Q: What is the target, and where does the binder sit on it?

A: It is the CheY-like receiver domain of a Thiorhodovibrio response regulator. The site spans a largely hydrophobic helix face and the neighbouring loops, which include charged residues. No binder here has been made or assayed, so all structures and binding effects are predictions.

Q: This is the target sequence: MHILIVDDDPLAAELSAAILQAAGYQTLVAEQALDALEQLEANPDLDVVVSDMHMPLMNGIEFFAEVRERGYPCRFILLTGDAPEELQTQQPGLDACLLKDFSLEHSLPRLVAELTASRHEA

And this is the starting nanobody, our initial reference: QVQLQESGGGLVQAGDSLRLSCAASGRIRRINAMGWFRQAPGKEREFVAASSGTAIYADSVKGRFTISRNNAKNTVYLQMNSLKPEDTAVYYCVASIQPDDDDDDINYFIAYWGQGTQVTVSS

Computed backbone of the complex, before any changes:
Amino acid sequence: MHILIVDDDPLAAELSAAILQAAGYQTLVAEQALDALEQLEANPDLDVVVSDMHMPLMNGIEFFAEVRERGYPCRFILLTGDAPEELQTQQPGLDACLLKDFSLEHSLPRLVAELTASRHEA
Amino acid sequence: QVQLQESGGGLVQAGDSLRLSCAASGRIRRINAMGWFRQAPGKEREFVAASSGTAIYADSVKGRFTISRNNAKNTVYLQMNSLKPEDTAVYYCVASIQPDDDDDDINYFIAYWGQGTQVTVSS
């Protein structure tokens, strides 16, 4: 299973990639939303997108809207530096929002496992 | 006005060690992570190591390099052991930082880069 990481902060992108790779996932990285859209087009087996909220040109919410407008059915997780519960409430179509902090090492792989496993019984 | 200052680069022989330091200063609200990238001549910039809640390394340096952090000083260190000529590069400190700005509502992290420090490993 491949996970697409979208973050214009290259250190944050490497951290997310390393966390998910340690949990056994394969990852692709895009440093901006347009590159991410090209990756989604080229890789129809991408099941999960993990995108930063704050990116130049096209932010994470705008990127999410474009992903859904193009018909990609992937799970979409948004990473934010602040208030993930409020952001999730404002954007109920997102699969999840997580805080970018030190807990991400545990919260991100757990959430990915839950989102990809929940399809079996729901 | 956040700044990163690297130090510790130099010319060494294969098998030697070097220790790089990078201090973040200025108006900082939070630091998400600090780490290192490097760029060899004619190559793209590549990840080396990061410290956040844990230490993460590129495969090419795993077991030889150790990243550590002094949070009280907002400083990250890279201990580079068993250096190889292939480690020759400009090493850039990078940090994911939320700046502290009284008149701005920045609630996210921004990447800041140091100026780079040259590491040269001769055979």
């Amino acid at each position: 299973m491949h996970i697409l990481i979208v973050d214009d902060d290259p250190l944050a992108a490497e951290l997310s990639a390393a966390i998910l790779q340690a949990a056994g996932y394969q990852t692709l990285v895009a440093e901006q939303a347009l590159d991410a859209l090209e990756q989604l087009e080229a890789n129809p087996d991408l099941d999960v997108v993990v995108s930063d909220m704050h990116m130049p040109l096209m932010n994470g919410i705008e990127f999410f809207a474009e992903v859904r407008e193009r018909g990609y059915p992937c799970r979409f997780i948004l990473l934010t530096g602040d208030a993930p519960e409020e952001l999730q409430t404002q954007q109920p179509g997102l699969d999840a929002c997580l805080l970018k902090d030190f807990s991400l090492e545990h919260s991100l792989p757990r959430l990915v496992a839950e989102l990809t496993a929940s399809r079996h019984e729901a | 006005q956040v700044q990163l200052q690297e130090s510790g680069g130099g010319l060494v022989q294969a098998g030697d060690s070097l220790r790089l330091s990078c201090a973040a200063s200025g108006r900082i609200r939070r630091i998400n992570a600090m780490g290192w990238f490097r760029q060899a001549p004619g190559k793209e910039r590549e990840f080396v190591a990061a410290s956040s809640g844990t230490a993460i390394y590129a495969d090419s340096v795993k077991g030889r390099f150790t990243i550590s952090r002094n949070n009280a000083k907002n400083t990250v260190y890279l201990q580079m052991n068993s250096l190889k000529p292939e480690d020759t590069a400009v090493y850039y400190c990078v940090a994911s930082i939320q700046p502290d700005d009284d008149d701005d509502d920045i609630n996210y992290f921004i990447a800041y880069w140091g100026q780079g420090t040259q590491v040269t490993v001769s055979s």

With each chain numbered sequentially, what does the binder mutation S96->Y in CDR3 do?

A: The predicted effect is strongly negative. S96 hydrogen-bonds to target D9, whereas the tyrosine candidate has no reliable placement on the target. The ring probably cannot fit where the small hydroxyl does.

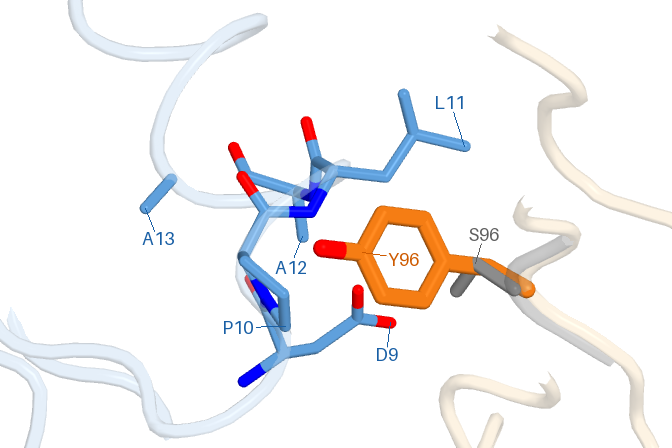
S96->Y overlaid on the reference pose near target D9 and L11, with the old side chain gray, the new one orange and target residues blue. Each close-up shows one of several predicted models, with close polar atoms joined by dashes; only those that persist from model to model count as bonds in the text.

Q: What about G35->A in CDR1 together with S52->Y in CDR2?

A: The candidate ranks far worse. In the reference, G35 grazes target L11 and S52 rests against target L15 and F102; with both enlarged, the binding mode becomes uncertain. Crowding is plausible, but neither mutation can be singled out.

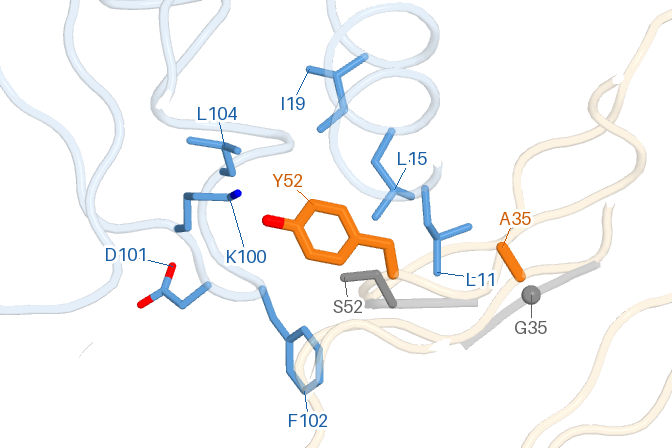
G35->A and S52->Y overlaid on the reference pose near target L11, L15 and F102.

Q: And I31->V in CDR1 with Y108->K in CDR3?

A: That pair scores below the reference. I31 has no consistent target contact, and valine only brushes target F102. Y108 lies against target H54, which lysine hardly reaches. Losing that ring contact may be the cost, though the pair cannot establish it.

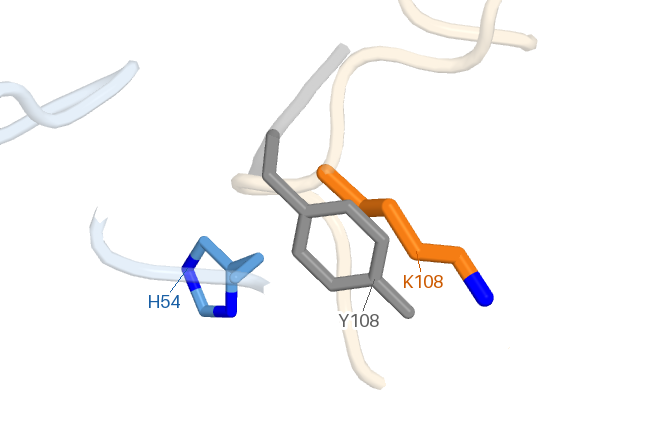
Y108->K beside target H54.

Q: How does S96->M fare?

A: It ranks far worse. Methionine cannot replace serine's hydrogen bond to target D9, and no dependable complex emerges. Flexibility apparently does not make a longer side chain acceptable here.

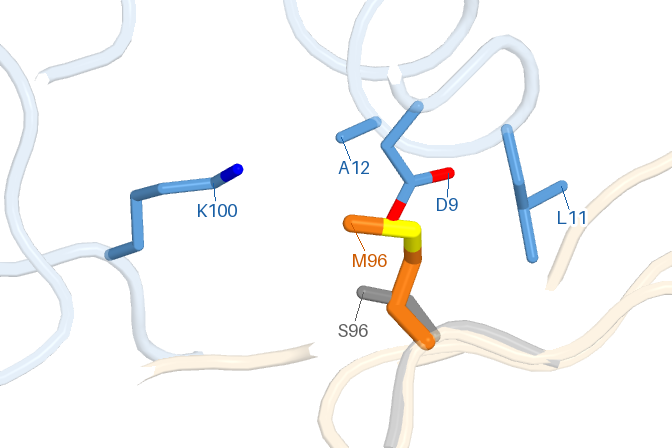
S96->M overlaid on the reference pose near target D9, L11 and K100.

Q: What happens with G35->T?

A: It scores far below the reference, and its position on the target is unresolved. Glycine is already at the edge of contact with target L11, so a branched side chain may crowd it or disturb the nanobody's own packing.

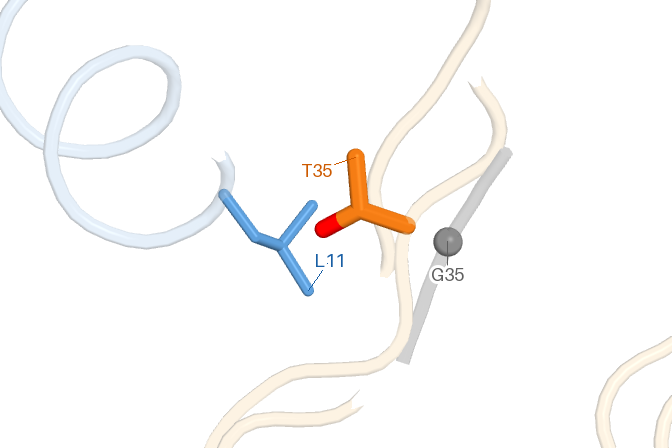
G35->T overlaid on the reference pose beside target L11.

Q: And S96->K?

A: The predicted effect is strongly negative. A positive charge might seem to suit target D9, yet serine's hydrogen bond gives way to an uncertain pose. With tyrosine, methionine and lysine faring alike, size is the likeliest shared problem.

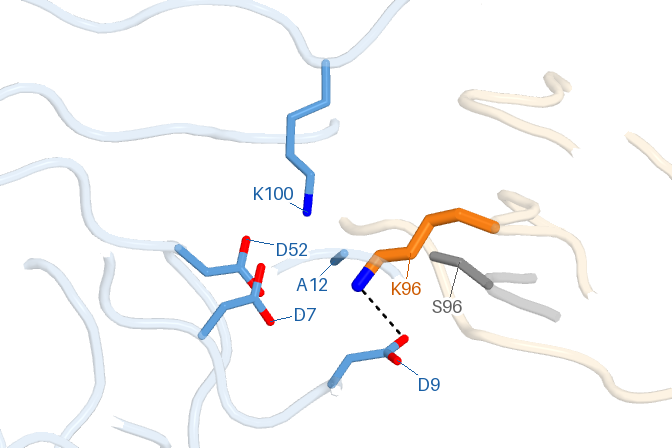
S96->K near target D7, D9, D52 and K100.

Q: What does V94->W do, at the base of CDR3?

A: It ranks far worse. Valine sits against target L11, while the tryptophan candidate finds no convincing fit. The large ring probably takes space that the leucine needs.

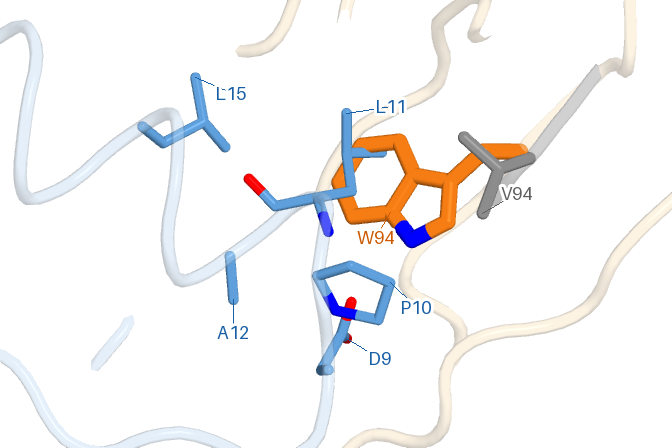
V94->W overlaid on the reference pose near target D9, P10 and L11.

Q: How about Y108->K by itself?

A: It scores below the reference. Lysine does lie against target H54 this time, and new hydrogen bonds join binder D105 to H54 and binder N107 to the backbone of target D82. However, binder A50 loses target L11. Extra hydrogen bonds do not guarantee a better design, and this mutation is costly even without I31->V.

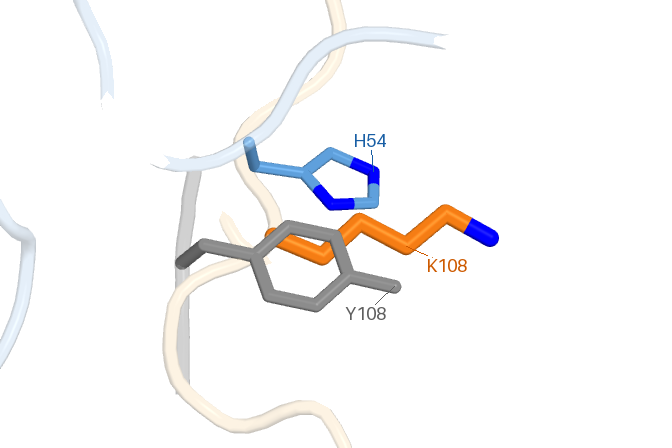
Y108->K on its own, next to target H54.

Q: What about V94->T?

A: The candidate ranks better and becomes the reference. Threonine has nearly valine's shape and keeps the contact with target L11. Its hydroxyl may suit a spot near the polar D9 of the target, but the contacts themselves do not explain the gain.

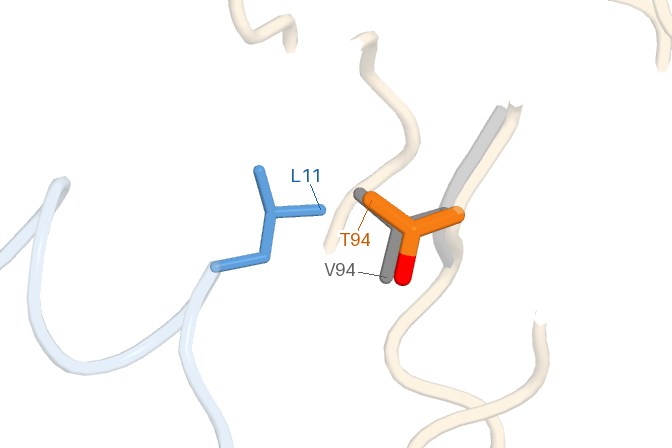
V94->T beside target L11.

Q: With T94 in place, how does Y108->T do?

A: The predicted effect is negative. Tyrosine's broad contact with target H54 dwindles to a glancing one, presumably because threonine is too short.

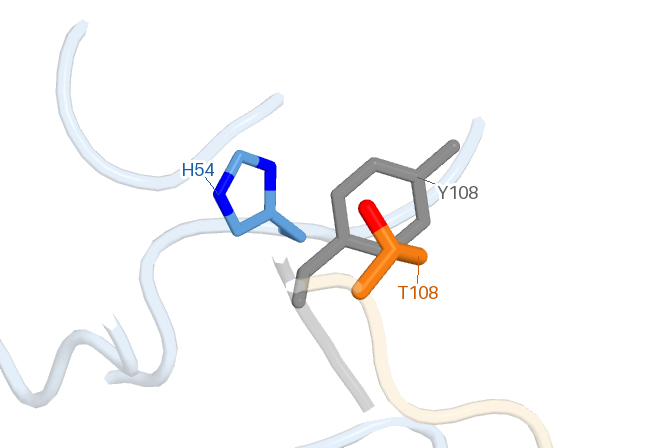
Y108->T near target H54.

Q: And N32->R in CDR1?

A: This one ranks worse. Asparagine lightly touches target A12, K100 and F102. Arginine settles more fully against F102, but binder A50 loses target L11. The longer side chain may shift the nanobody, trading a central contact for another.

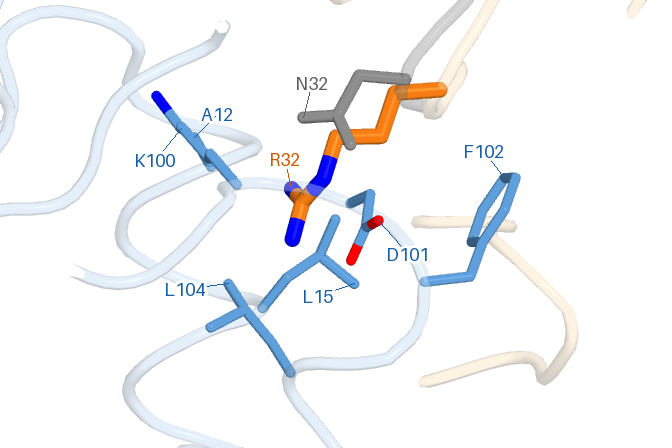
N32->R near target A12, K100, D101 and F102.

Q: What comes of Y108->F?

A: It scores about level with the reference, so tyrosine stays. Phenylalanine keeps the contact with target H54. Set beside lysine and threonine, this suggests that the aromatic ring matters and its hydroxyl is dispensable.

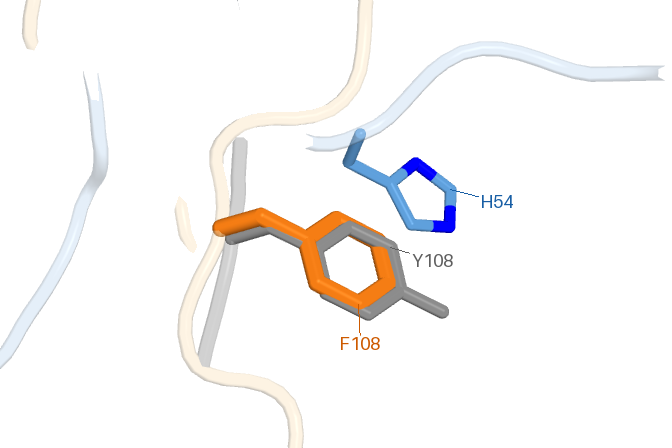
Y108->F beside target H54.

Q: What about T94->E together with F109->L, both in CDR3?

A: The predicted effect is strongly positive, and both mutations enter the reference. E94 keeps threonine's contact with target L11 and adds a hydrogen bond to its backbone, despite lying near the like-charged target D9. An exposed backbone NH near the start of a helix is a natural partner for a carboxylate.

F109 only skims target K100 in the outgoing reference, while leucine nestles against both G81 and K100. Binder R30 also gains a hydrogen bond to the K100 backbone, and binder N107 forms a backbone-to-backbone one with target D82. This comparison cannot divide the credit between the mutations.

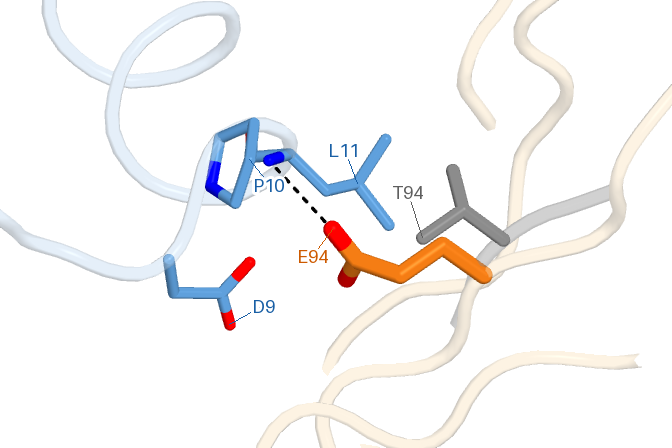
T94->E beside target D9, P10 and L11.

Q: What if L109->F restores the phenylalanine, with E94 kept?

A: That ranks worse, so leucine stays. Phenylalanine also contacts target G81 and K100, but binder R30 loses its hydrogen bond to the K100 backbone. Leucine therefore contributes when E94 is present, perhaps by leaving R30 room to approach.

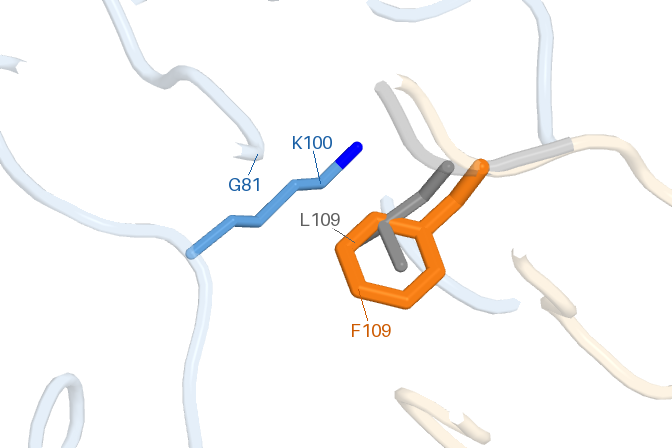
L109->F near target G81 and K100.

Q: How does N32->E in CDR1 fare with A111->R in CDR3?

A: The pair scores far below the reference. Beforehand, N32 skirts target K100, D101 and F102, and A111 sits against target D9; afterwards, no trustworthy arrangement is found. Each new charge has a possible opposite partner nearby, but added bulk, or repulsion between E32 and target D101, may outweigh that. Either mutation could be responsible.

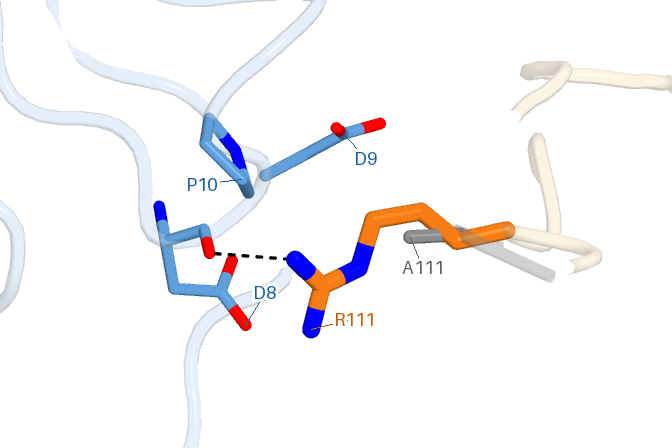
A111->R near target D8, D9 and P10.

Q: And A33->S in CDR1?

A: The predicted effect is strongly negative. Alanine's methyl group meets target L11, and with serine the docking becomes unreliable. The size change is small, so the likely cost is burying a hydroxyl against a hydrophobic side chain.

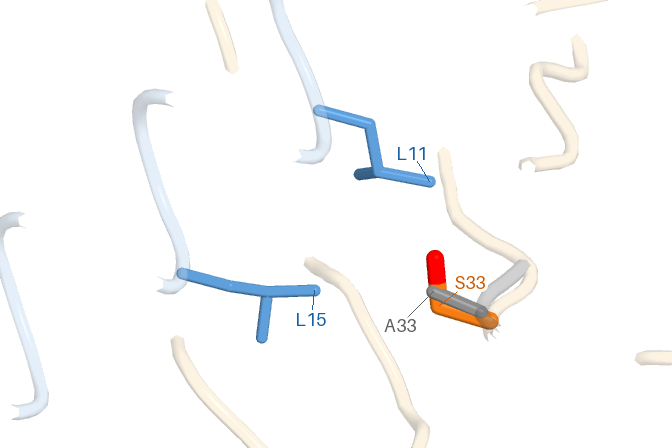
A33->S overlaid on the reference pose near target L11 and L15.

Q: Which design comes out best overall?

A: The one carrying V94->E, reached through threonine, and F109->L. It ranks far better than the start, with a confidently predicted interface: QVQLQESGGGLVQAGDSLRLSCAASGRIRRINAMGWFRQAPGKEREFVAASSGTAIYADSVKGRFTISRNNAKNTVYLQMNSLKPEDTAVYYCEASIQPDDDDDDINYLIAYWGQGTQVTVSS

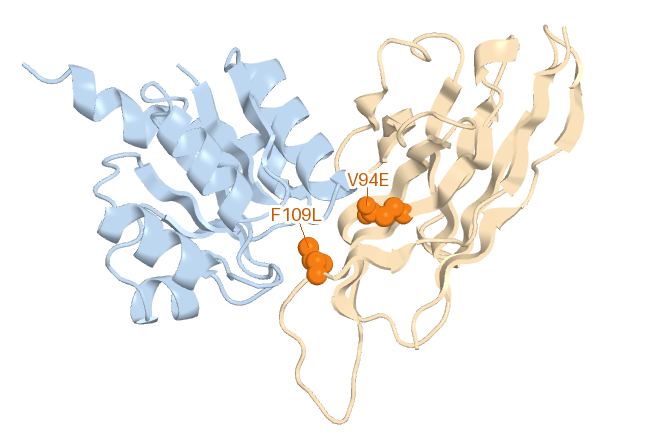
The final complex, with the target pale blue, the binder pale orange and side chains that differ from the start as orange spheres.

Q: What does this target want from a binder?

A: The predictions favor a close, mostly nonpolar fit around target P10, L11 and L15, supplied by binder A33, F37, A50 and W113. Binder F47, S52 and I56 extend the coverage along that helix, and T54 meets target E105, though none of these is tested alone. Position 33 does better with alanine than serine, and 35 with glycine than threonine.

Beside target D9, the preference is for a small hydrogen-bonding serine at binder 96. At 94, the best design has a glutamate that reaches the backbone of target L11. Along the target's loops, the predictions favor an aromatic ring at binder 108 against H54, and leucine at 109 against G81 and K100, where binder R30 bonds to the backbone.

They disfavor long or bulky side chains at 96, tryptophan at 94, arginine at 32, and charges chosen merely because an opposite charge is nearby.